Editing a nanobody against trehalose 6-phosphate phosphatase

Our target is trehalose 6-phosphate phosphatase from Chloroflexota: MPYAFDRLALVREVLGRSPLGLITDVDGTISEIAPTPREARVSPLCRRYLTFLCRHLALVAVVSGRSAAEVRDMLGVGGVVYIGNHGLERWIKNQAELSNNAPDYSGMIKSALEELSSRLSAEGVTIENKGLSLTIHYRLSPEPEMAEREILSAVAASDRAKDLRVVRGRLALNLLPPVEVNKGTAVLDLIRDYGLQGGLYLGDDLTDIDAFRAVRSTSRSSKFRGFAIGVTSAEMPEGLVREADLTLNGVSDVERFLRWLSQNVPRLD

Our starting nanobody, numbered sequentially along the chain, is: QLQLVESGGGLVQAGGSMRLSCAASRNVKYSELGWHRQAPGKQRELVAKIFLVLTDYADSVKGRFTISRDNTKNTVYLQMNSLKVEDTAVYYCAAEFGVSVNVYWGQGTQVTVSS

In silico complex, binder last:
Amino acid sequence: MPYAFDRLALVREVLGRSPLGLITDVDGTISEIAPTPREARVSPLCRRYLTFLCRHLALVAVVSGRSAAEVRDMLGVGGVVYIGNHGLERWIKNQAELSNNAPDYSGMIKSALEELSSRLSAEGVTIENKGLSLTIHYRLSPEPEMAEREILSAVAASDRAKDLRVVRGRLALNLLPPVEVNKGTAVLDLIRDYGLQGGLYLGDDLTDIDAFRAVRSTSRSSKFRGFAIGVTSAEMPEGLVREADLTLNGVSDVERFLRWLSQNVPRLD
Amino acid sequence: QLQLVESGGGLVQAGGSMRLSCAASRNVKYSELGWHRQAPGKQRELVAKIFLVLTDYADSVKGRFTISRDNTKNTVYLQMNSLKVEDTAVYYCAAEFGVSVNVYWGQGTQVTVSS
Repeated sequence: MPYAFDRLALVREVLGRSPLGLITDVDGTISEIAPTPREARVSPLCRRYLTFLCRHLALVAVVSGRSAAEVRDMLGVGGVVYIGNHGLERWIKNQAELSNNAPDYSGMIKSALEELSSRLSAEGVTIENKGLSLTIHYRLSPEPEMAEREILSAVAASDRAKDLRVVRGRLALNLLPPVEVNKGTAVLDLIRDYGLQGGLYLGDDLTDIDAFRAVRSTSRSSKFRGFAIGVTSAEMPEGLVREADLTLNGVSDVERFLRWLSQNVPRLD
Repeated sequence: QLQLVESGGGLVQAGGSMRLSCAASRNVKYSELGWHRQAPGKQRELVAKIFLVLTDYADSVKGRFTISRDNTKNTVYLQMNSLKVEDTAVYYCAAEFGVSVNVYWGQGTQVTVSS
């Protein structure tokens, strides 16, 4: 897939469309991957560019695996639409609210957490409770491939967890409720709800492929024109580049691209 | 508990056409749907897949096979034209919601292409 800076004329074509939206993941896209999620940071320059873009675009949104509250606190930019927990919730009026058609599965998640906490105690394996989902991290395991297989086995054997959807992340497994909500359906909803005619999506991980497909499908089936932009890294999943329209090289390149966007979006009425 | 049921297989002469159908037990609008095939003694291989309007085909079937879907009937189709003896296989319907470790499979339908 082409490098985005080698195709800026195509990007400018999208920037000419109105209403225009920018939708992005956070971790590994606008924030470097850190040893723990708590240590991840978004640079002051990136926040400044996103603040500027909020004043000139119809939509600036993040779609994250983090809870809506956590990603709002991490980014701290007013005017951004925050969608958390892989699409299950949205930050509205100073609180997290369930997305459309997303029943409250927090009880099921809590029950699964209790059982899995007693079963998954191996070195380097931790469970993050996100309220509406769980993430089992194994980046710090001495043998990540074995850890993954053991986690999958434990989930399959658990009466409380076996009905959860399992979605791979970066050296992590996401346990999600049995509802058909993901980053892709969130992107489709945003395009519809904001009447977008142009859009850019930035993502770096397996769950962002769902969003890439949403952007690409909508571009082929409607008047909407958008690009799915894959942020590459040494740890990028297979298929990320294949499913993207354009690429950027890591988080520093995303910051550079956001600067370019800030300089090139139409100054609107 | 998604169930997938294939139909439409059978015997056809080389050069002929056949249409496979796969009915899903519930709404699959936002799932990726696909057809895979397994010839005797070979591994199962992707034939075609569809997500909304996005389609992808194995090179061996491009221009001859067409995948389509009818969301009002929760059904995916495989139109197979200009059939060759090497298209002989059991054809399986598959469904996957998003990038997930879980794929749902049908029981399969036999397609036999005679010379």

Every structure and binding effect here comes from computation, and none has been measured.

We begin with V53I+L54I, which is predicted to bind more weakly than the starting design. Both positions sit in CDR2, against a target helix. Val53 rests on the target's Ser217 and Ser221, while Leu54 lies across its Arg213, Arg216, Ser217 and Arg220. Ile53 keeps only Ser221, and Ile54 only Ser217 and Arg220. Isoleucine's shape may suit this helix less well, and a new hydrogen bond from binder Ser31 to target Glu180 apparently does not compensate. The starting design remains the current lead.

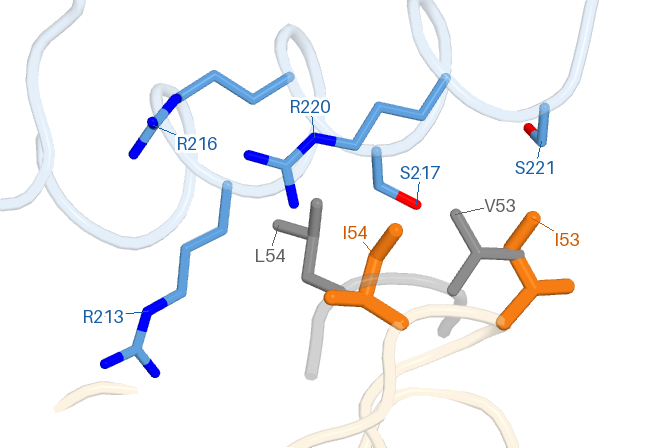
V53I and L54I, with old side chains in gray and new ones in orange, beside target Arg213, Arg216, Ser217, Arg220 and Ser221 in blue. The close-ups each come from a single predicted structure, whose polar contacts are dashed; the text follows the consensus of the predictions, so the two can differ.

With N27Y+F51D, predicted affinity is essentially unchanged. Position 27, in CDR1, only grazes target Glu180 with either side chain. In CDR2, Asp51 gives up the packing of Phe51 on target Arg213. The salt bridges from binder Arg26 and Glu32 also disappear, but the CDR1 backbone gains hydrogen bonds to Glu180, and binder Lys49 is no longer near the like charge of Arg213. These changes may cancel, and we keep neither edit.

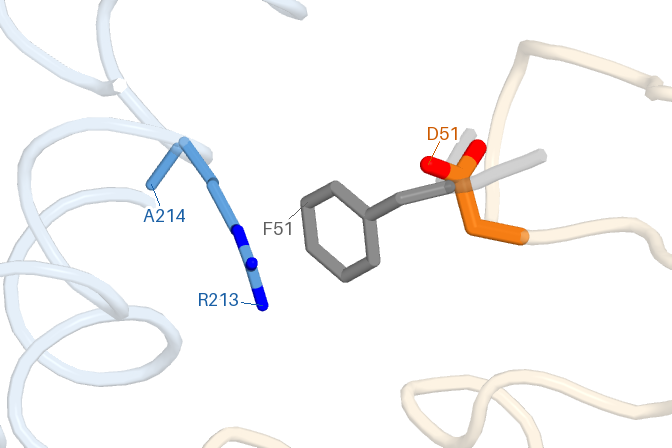
F51D beside target Arg213 and Ala214.

The candidate E32D+S100R+N102T gives a large predicted loss. In the current lead, Glu32 of CDR1 pairs with target Arg213. In CDR3, Ser100 hydrogen-bonds to the backbone of target Val166, which Asn102 just brushes. The candidate cannot be placed reliably, so we have no new contacts to read. An arginine near target Arg165 could be repelled, but we cannot separate that from the other edits.

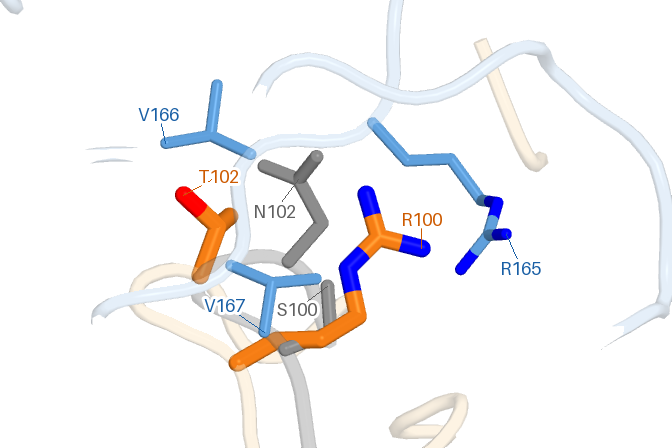
S100R and N102T beside target Arg165, Val166 and Val167.

Next, R26K+F51S+G98A is predicted to bind far more weakly. It replaces the CDR1 arginine that pairs with target Glu180, the ring on target Arg213, and a CDR3 glycine lightly touching target Asn182 and Asp210. No dependable binding arrangement emerges. The loop may need glycine's small size or flexibility, although that edit is never tested alone.

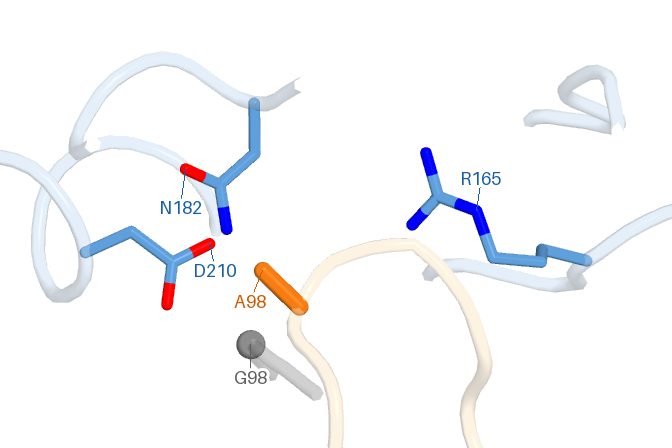
G98A, with the candidate laid onto the current lead's pose, beside target Arg165, Asn182 and Asp210.

For V53D+L54I+F97Y, predicted affinity decreases sharply. Phe97 of CDR3 nestles among the target's Arg165, Glu180, Val181, Asn182 and Thr185, where an extra hydroxyl might not fit. The CDR2 edits also put a charge where valine packs and repeat the isoleucine at 54. Any of these could contribute, and the modelled complex is too uncertain to say which.

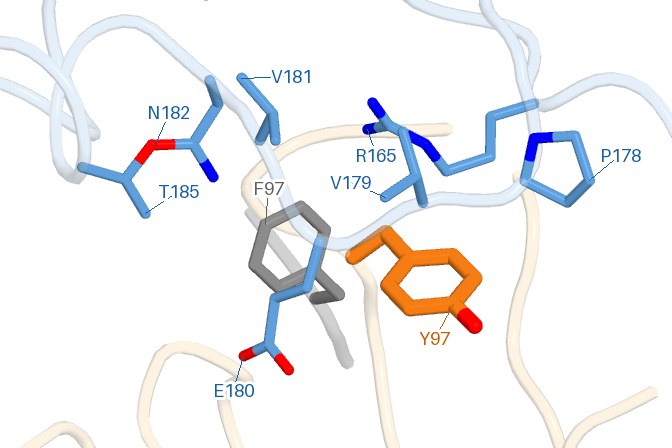
F97Y among target Arg165, Glu180, Val181, Asn182 and Thr185.

The combination E32G+F51Y+S100I is predicted to be very harmful. Glycine removes the acid that pairs with target Arg213, tyrosine adds a hydroxyl to the ring against that arginine, and isoleucine lacks the hydroxyl that serine offers to target Val166. Again, the nanobody finds no trustworthy position, so the cause stays open.

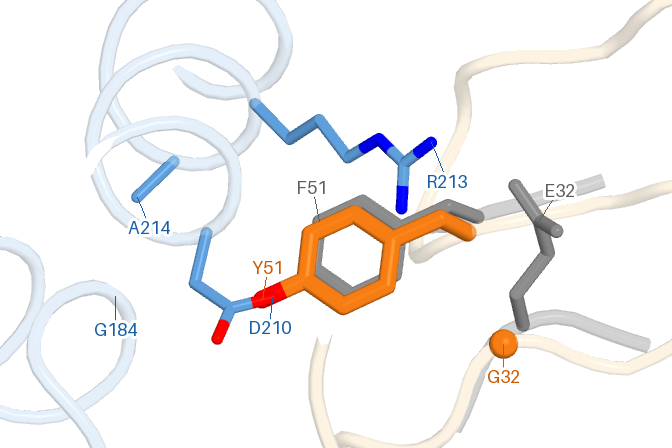
F51Y and E32G beside target Gly184, Asp210, Arg213 and Ala214.

Now take L52T+F97K, a large predicted loss. Leu52 of CDR2, which leans on target Ser217, becomes smaller and more polar, while the well-surrounded Phe97 becomes a flexible cation. The new contacts cannot be assigned, but trading that ring for a positive charge near target Arg165 is plausibly costly.

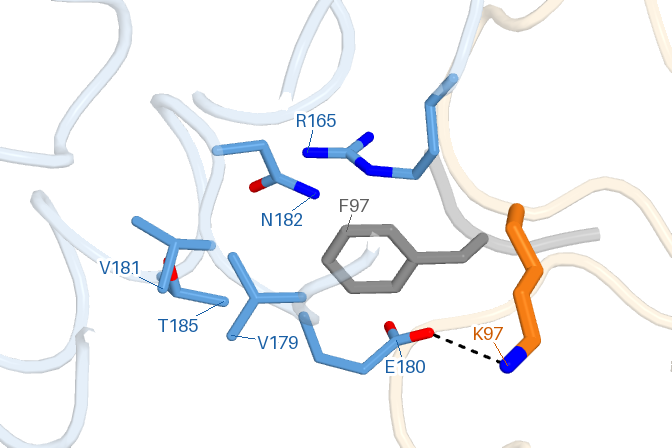
F97K among target Arg165, Glu180, Val181, Asn182 and Thr185.

On its own, R26K is predicted to be harmless, with no clear gain either. Arg26 forms a salt bridge with target Glu180, whereas Lys26 makes no lasting contact. That bridge therefore seems dispensable, and the earlier loss with R26K+F51S+G98A more likely reflects the other edits or their combination. We stay with the starting design.

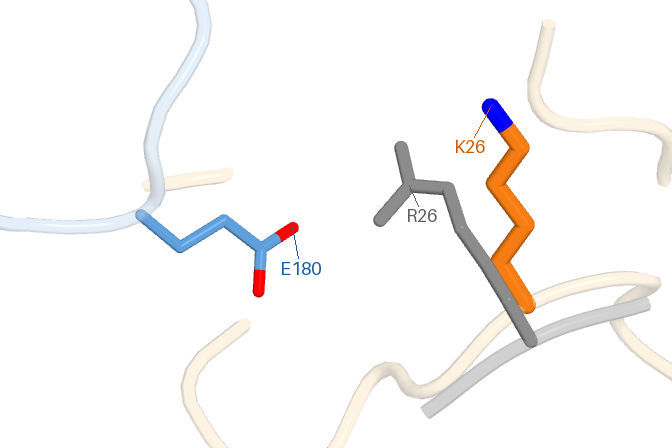
R26K beside target Glu180.

The single edit S100D is predicted to bind more tightly. Serine's hydrogen bond to the backbone of target Val166 gives way to an aspartate that lies against target Arg165 and forms a salt bridge with it. Here the credit belongs to one edit, and the likely reason is that an acid complements the positive charge on this target strand. This candidate becomes the current lead.

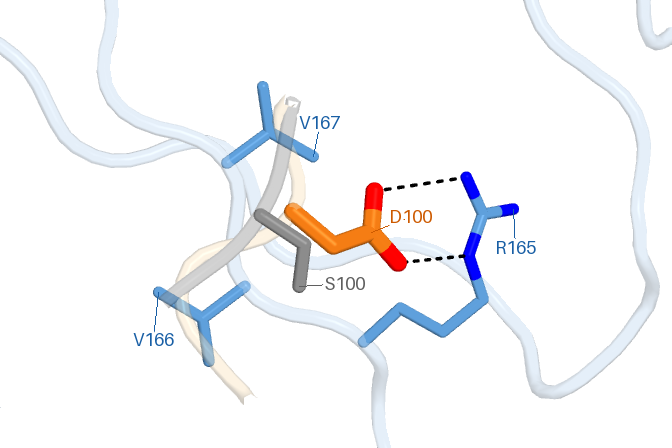
S100D beside target Arg165, Val166 and Val167.

Adding S31H+F51W brings a predicted gain. In CDR1, Ser31 hardly reaches target Glu180, but His31 packs against it and hydrogen-bonds to it. Trp51 retains the contact with target Arg213 and spreads onto Leu188, Ala214 and Ser217, while binder Leu52 also reaches Leu188. Larger rings seem to cover this surface better, though we cannot divide the credit. Both edits join Asp100 in the current lead.

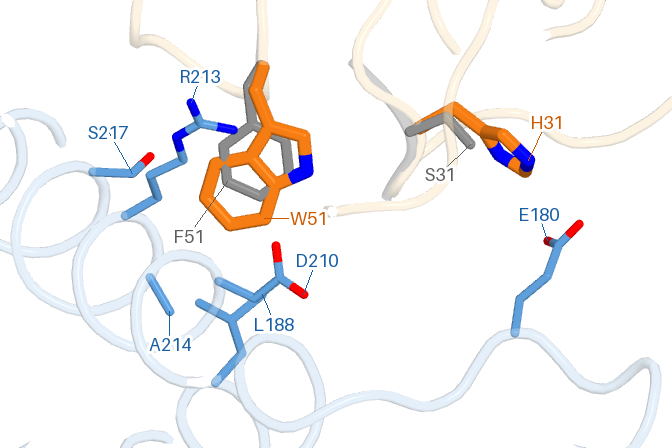
F51W and S31H beside target Glu180, Leu188, Arg213, Ala214 and Ser217.

From there, H31Y+E32Q+W51D leaves predicted affinity about level. Tyr31 engages target Glu180 just as histidine does, and Gln32 replaces the salt bridge to target Arg213 with a hydrogen bond. Asp51 trades tryptophan's broad packing for a hydrogen bond to target Ser217, and binder Leu54 loses touch with Arg213. The contacts do not readily explain why shedding so much packing costs so little. The current lead stands.

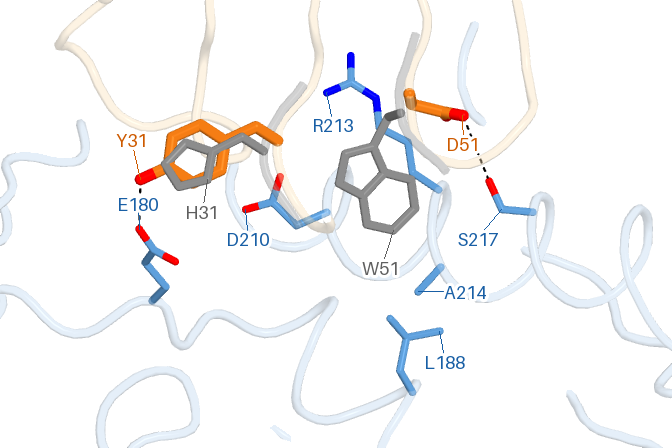
W51D and H31Y beside target Glu180, Leu188, Arg213, Ala214 and Ser217.

The candidate R26A+H31A is predicted to bind much more weakly. Both original side chains hold target Glu180, and alanine can supply neither the salt bridge nor the side-chain hydrogen bond. No reliable complex is found. Since losing the Arg26 bridge is tolerated in R26K, suspicion falls on position 31, or on stripping both side chains together.

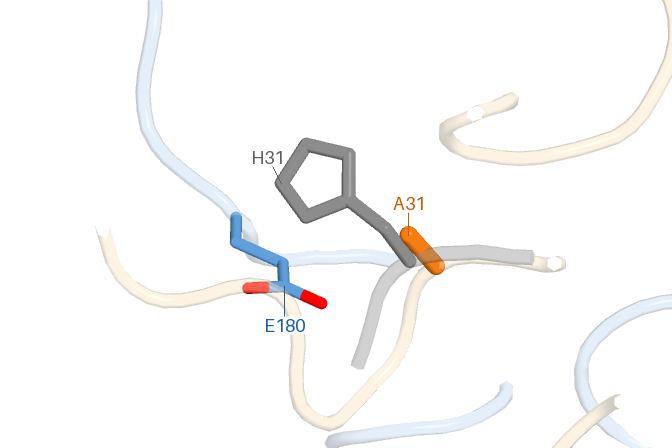
H31A beside target Glu180.

With Y30R+D100N, predicted affinity decreases steeply. Tyr30 of CDR1 rests on the target's Thr185 and Leu188, while Arg30 keeps only Thr185. Neutral Asn100 loses the salt bridge to target Arg165 and merely skims Val166 and Val167. Elsewhere, binder Trp51 leaves target Leu188, and binder Val99 stops packing against target Thr207 and Asp210. This fits a preference for an acid at 100, though the lost tyrosine may matter too.

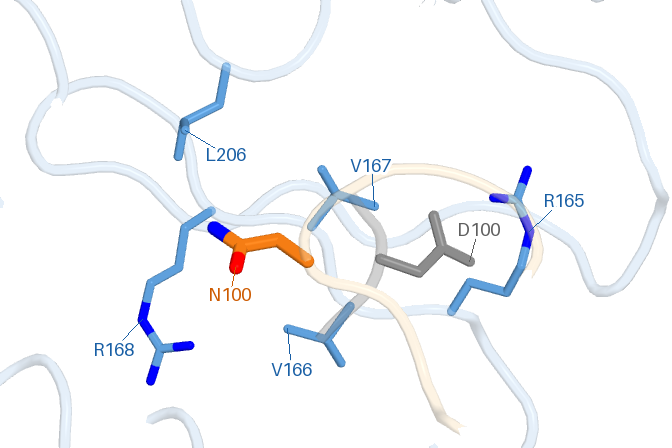
D100N beside target Arg165, Val166, Val167, Arg168 and Leu206.

The pair L52V+F97I is predicted to be strongly harmful. Leu52 now touches target Leu188 and Ser217, and Phe97 still sits between target Arg165 and the loop around Val181. The replacements stay hydrophobic but are smaller and branch nearer the backbone, and their placement is unresolved. Every candidate replacing Phe97 has shown a large predicted loss, suggesting that its ring matters, although each carries other edits.

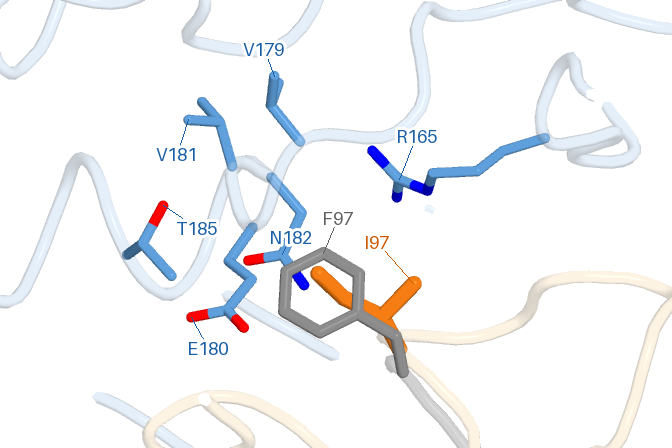
F97I among target Arg165, Glu180, Val181, Asn182 and Thr185.

With H31Y+E32Y+L52G, predicted affinity increases. Tyr31 preserves the hydrogen bond and packing with target Glu180, and Tyr32 lies against target Arg213 in place of the salt bridge. Gly52 scarcely meets target Ser217, but the backbone of neighbouring Val53 now hydrogen-bonds to that serine, perhaps because glycine lets CDR2 settle differently. Binder Lys49 is also no longer close to Arg213. Together, these changes appear to outweigh the packing lost from binder positions 51 and 52 on target Leu188, and from Val99 on target Thr207. All three edits are kept.

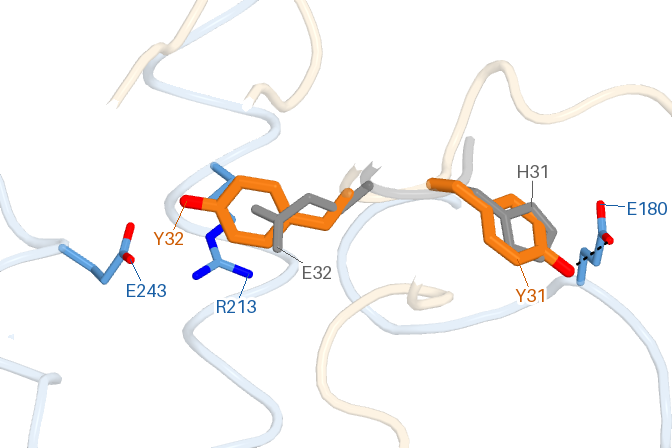
H31Y and E32Y beside target Glu180, Arg213 and Glu243.

That candidate is the best overall. It carries S31Y+E32Y+F51W+L52G+S100D relative to the start and is predicted to bind far more tightly, with a confidently modelled interface.

Its sequence is: QLQLVESGGGLVQAGGSMRLSCAASRNVKYYYLGWHRQAPGKQRELVAKIWGVLTDYADSVKGRFTISRDNTKNTVYLQMNSLKVEDTAVYYCAAEFGVDVNVYWGQGTQVTVSS

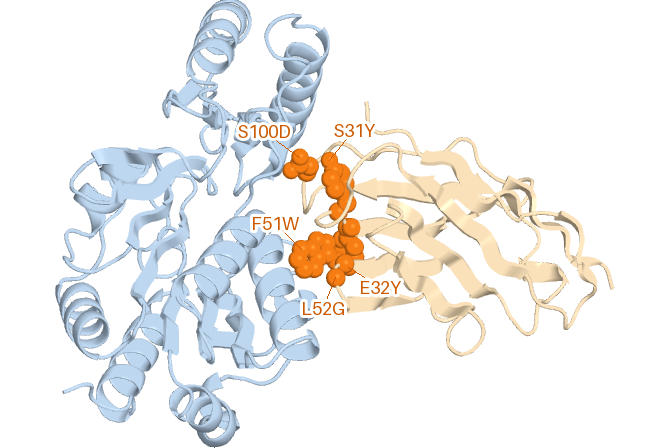
The whole final complex, with the target in pale blue, the binder in pale orange and the side chains that differ from the start as orange spheres.

So what does this target want from a binder? In CDR3, the predictions favor an acid at 100 facing target Arg165, the one gain traced to a single edit. They also favor retaining Phe97 and, more tentatively, Gly98. The valines at 99 and 101 are never varied, but provide packing and backbone hydrogen bonds to target Asp210 and Val166, respectively.

In CDR1, the favored designs have tyrosine at 30 against target Thr185 and Leu188, and a hydrogen-bonding ring at 31 against target Glu180. Position 32 should probably reach target Arg213, but needs no charge to do so. Along the helix bearing that arginine, the best CDR2 combines tryptophan at 51, glycine at 52, valine at 53 and leucine at 54, although aspartate at 51 is tolerated alongside other edits.

The predictions argue against paired isoleucines at 53 and 54, and against trimming both 26 and 31 to alanine. On evidence from combined edits only, they also discourage replacing Phe97, neutralizing Asp100, or placing arginine at 30 or 100. And they suggest judging each salt bridge separately: the one to target Arg165 brings a predicted gain, while those to Glu180 and Arg213 can be given up.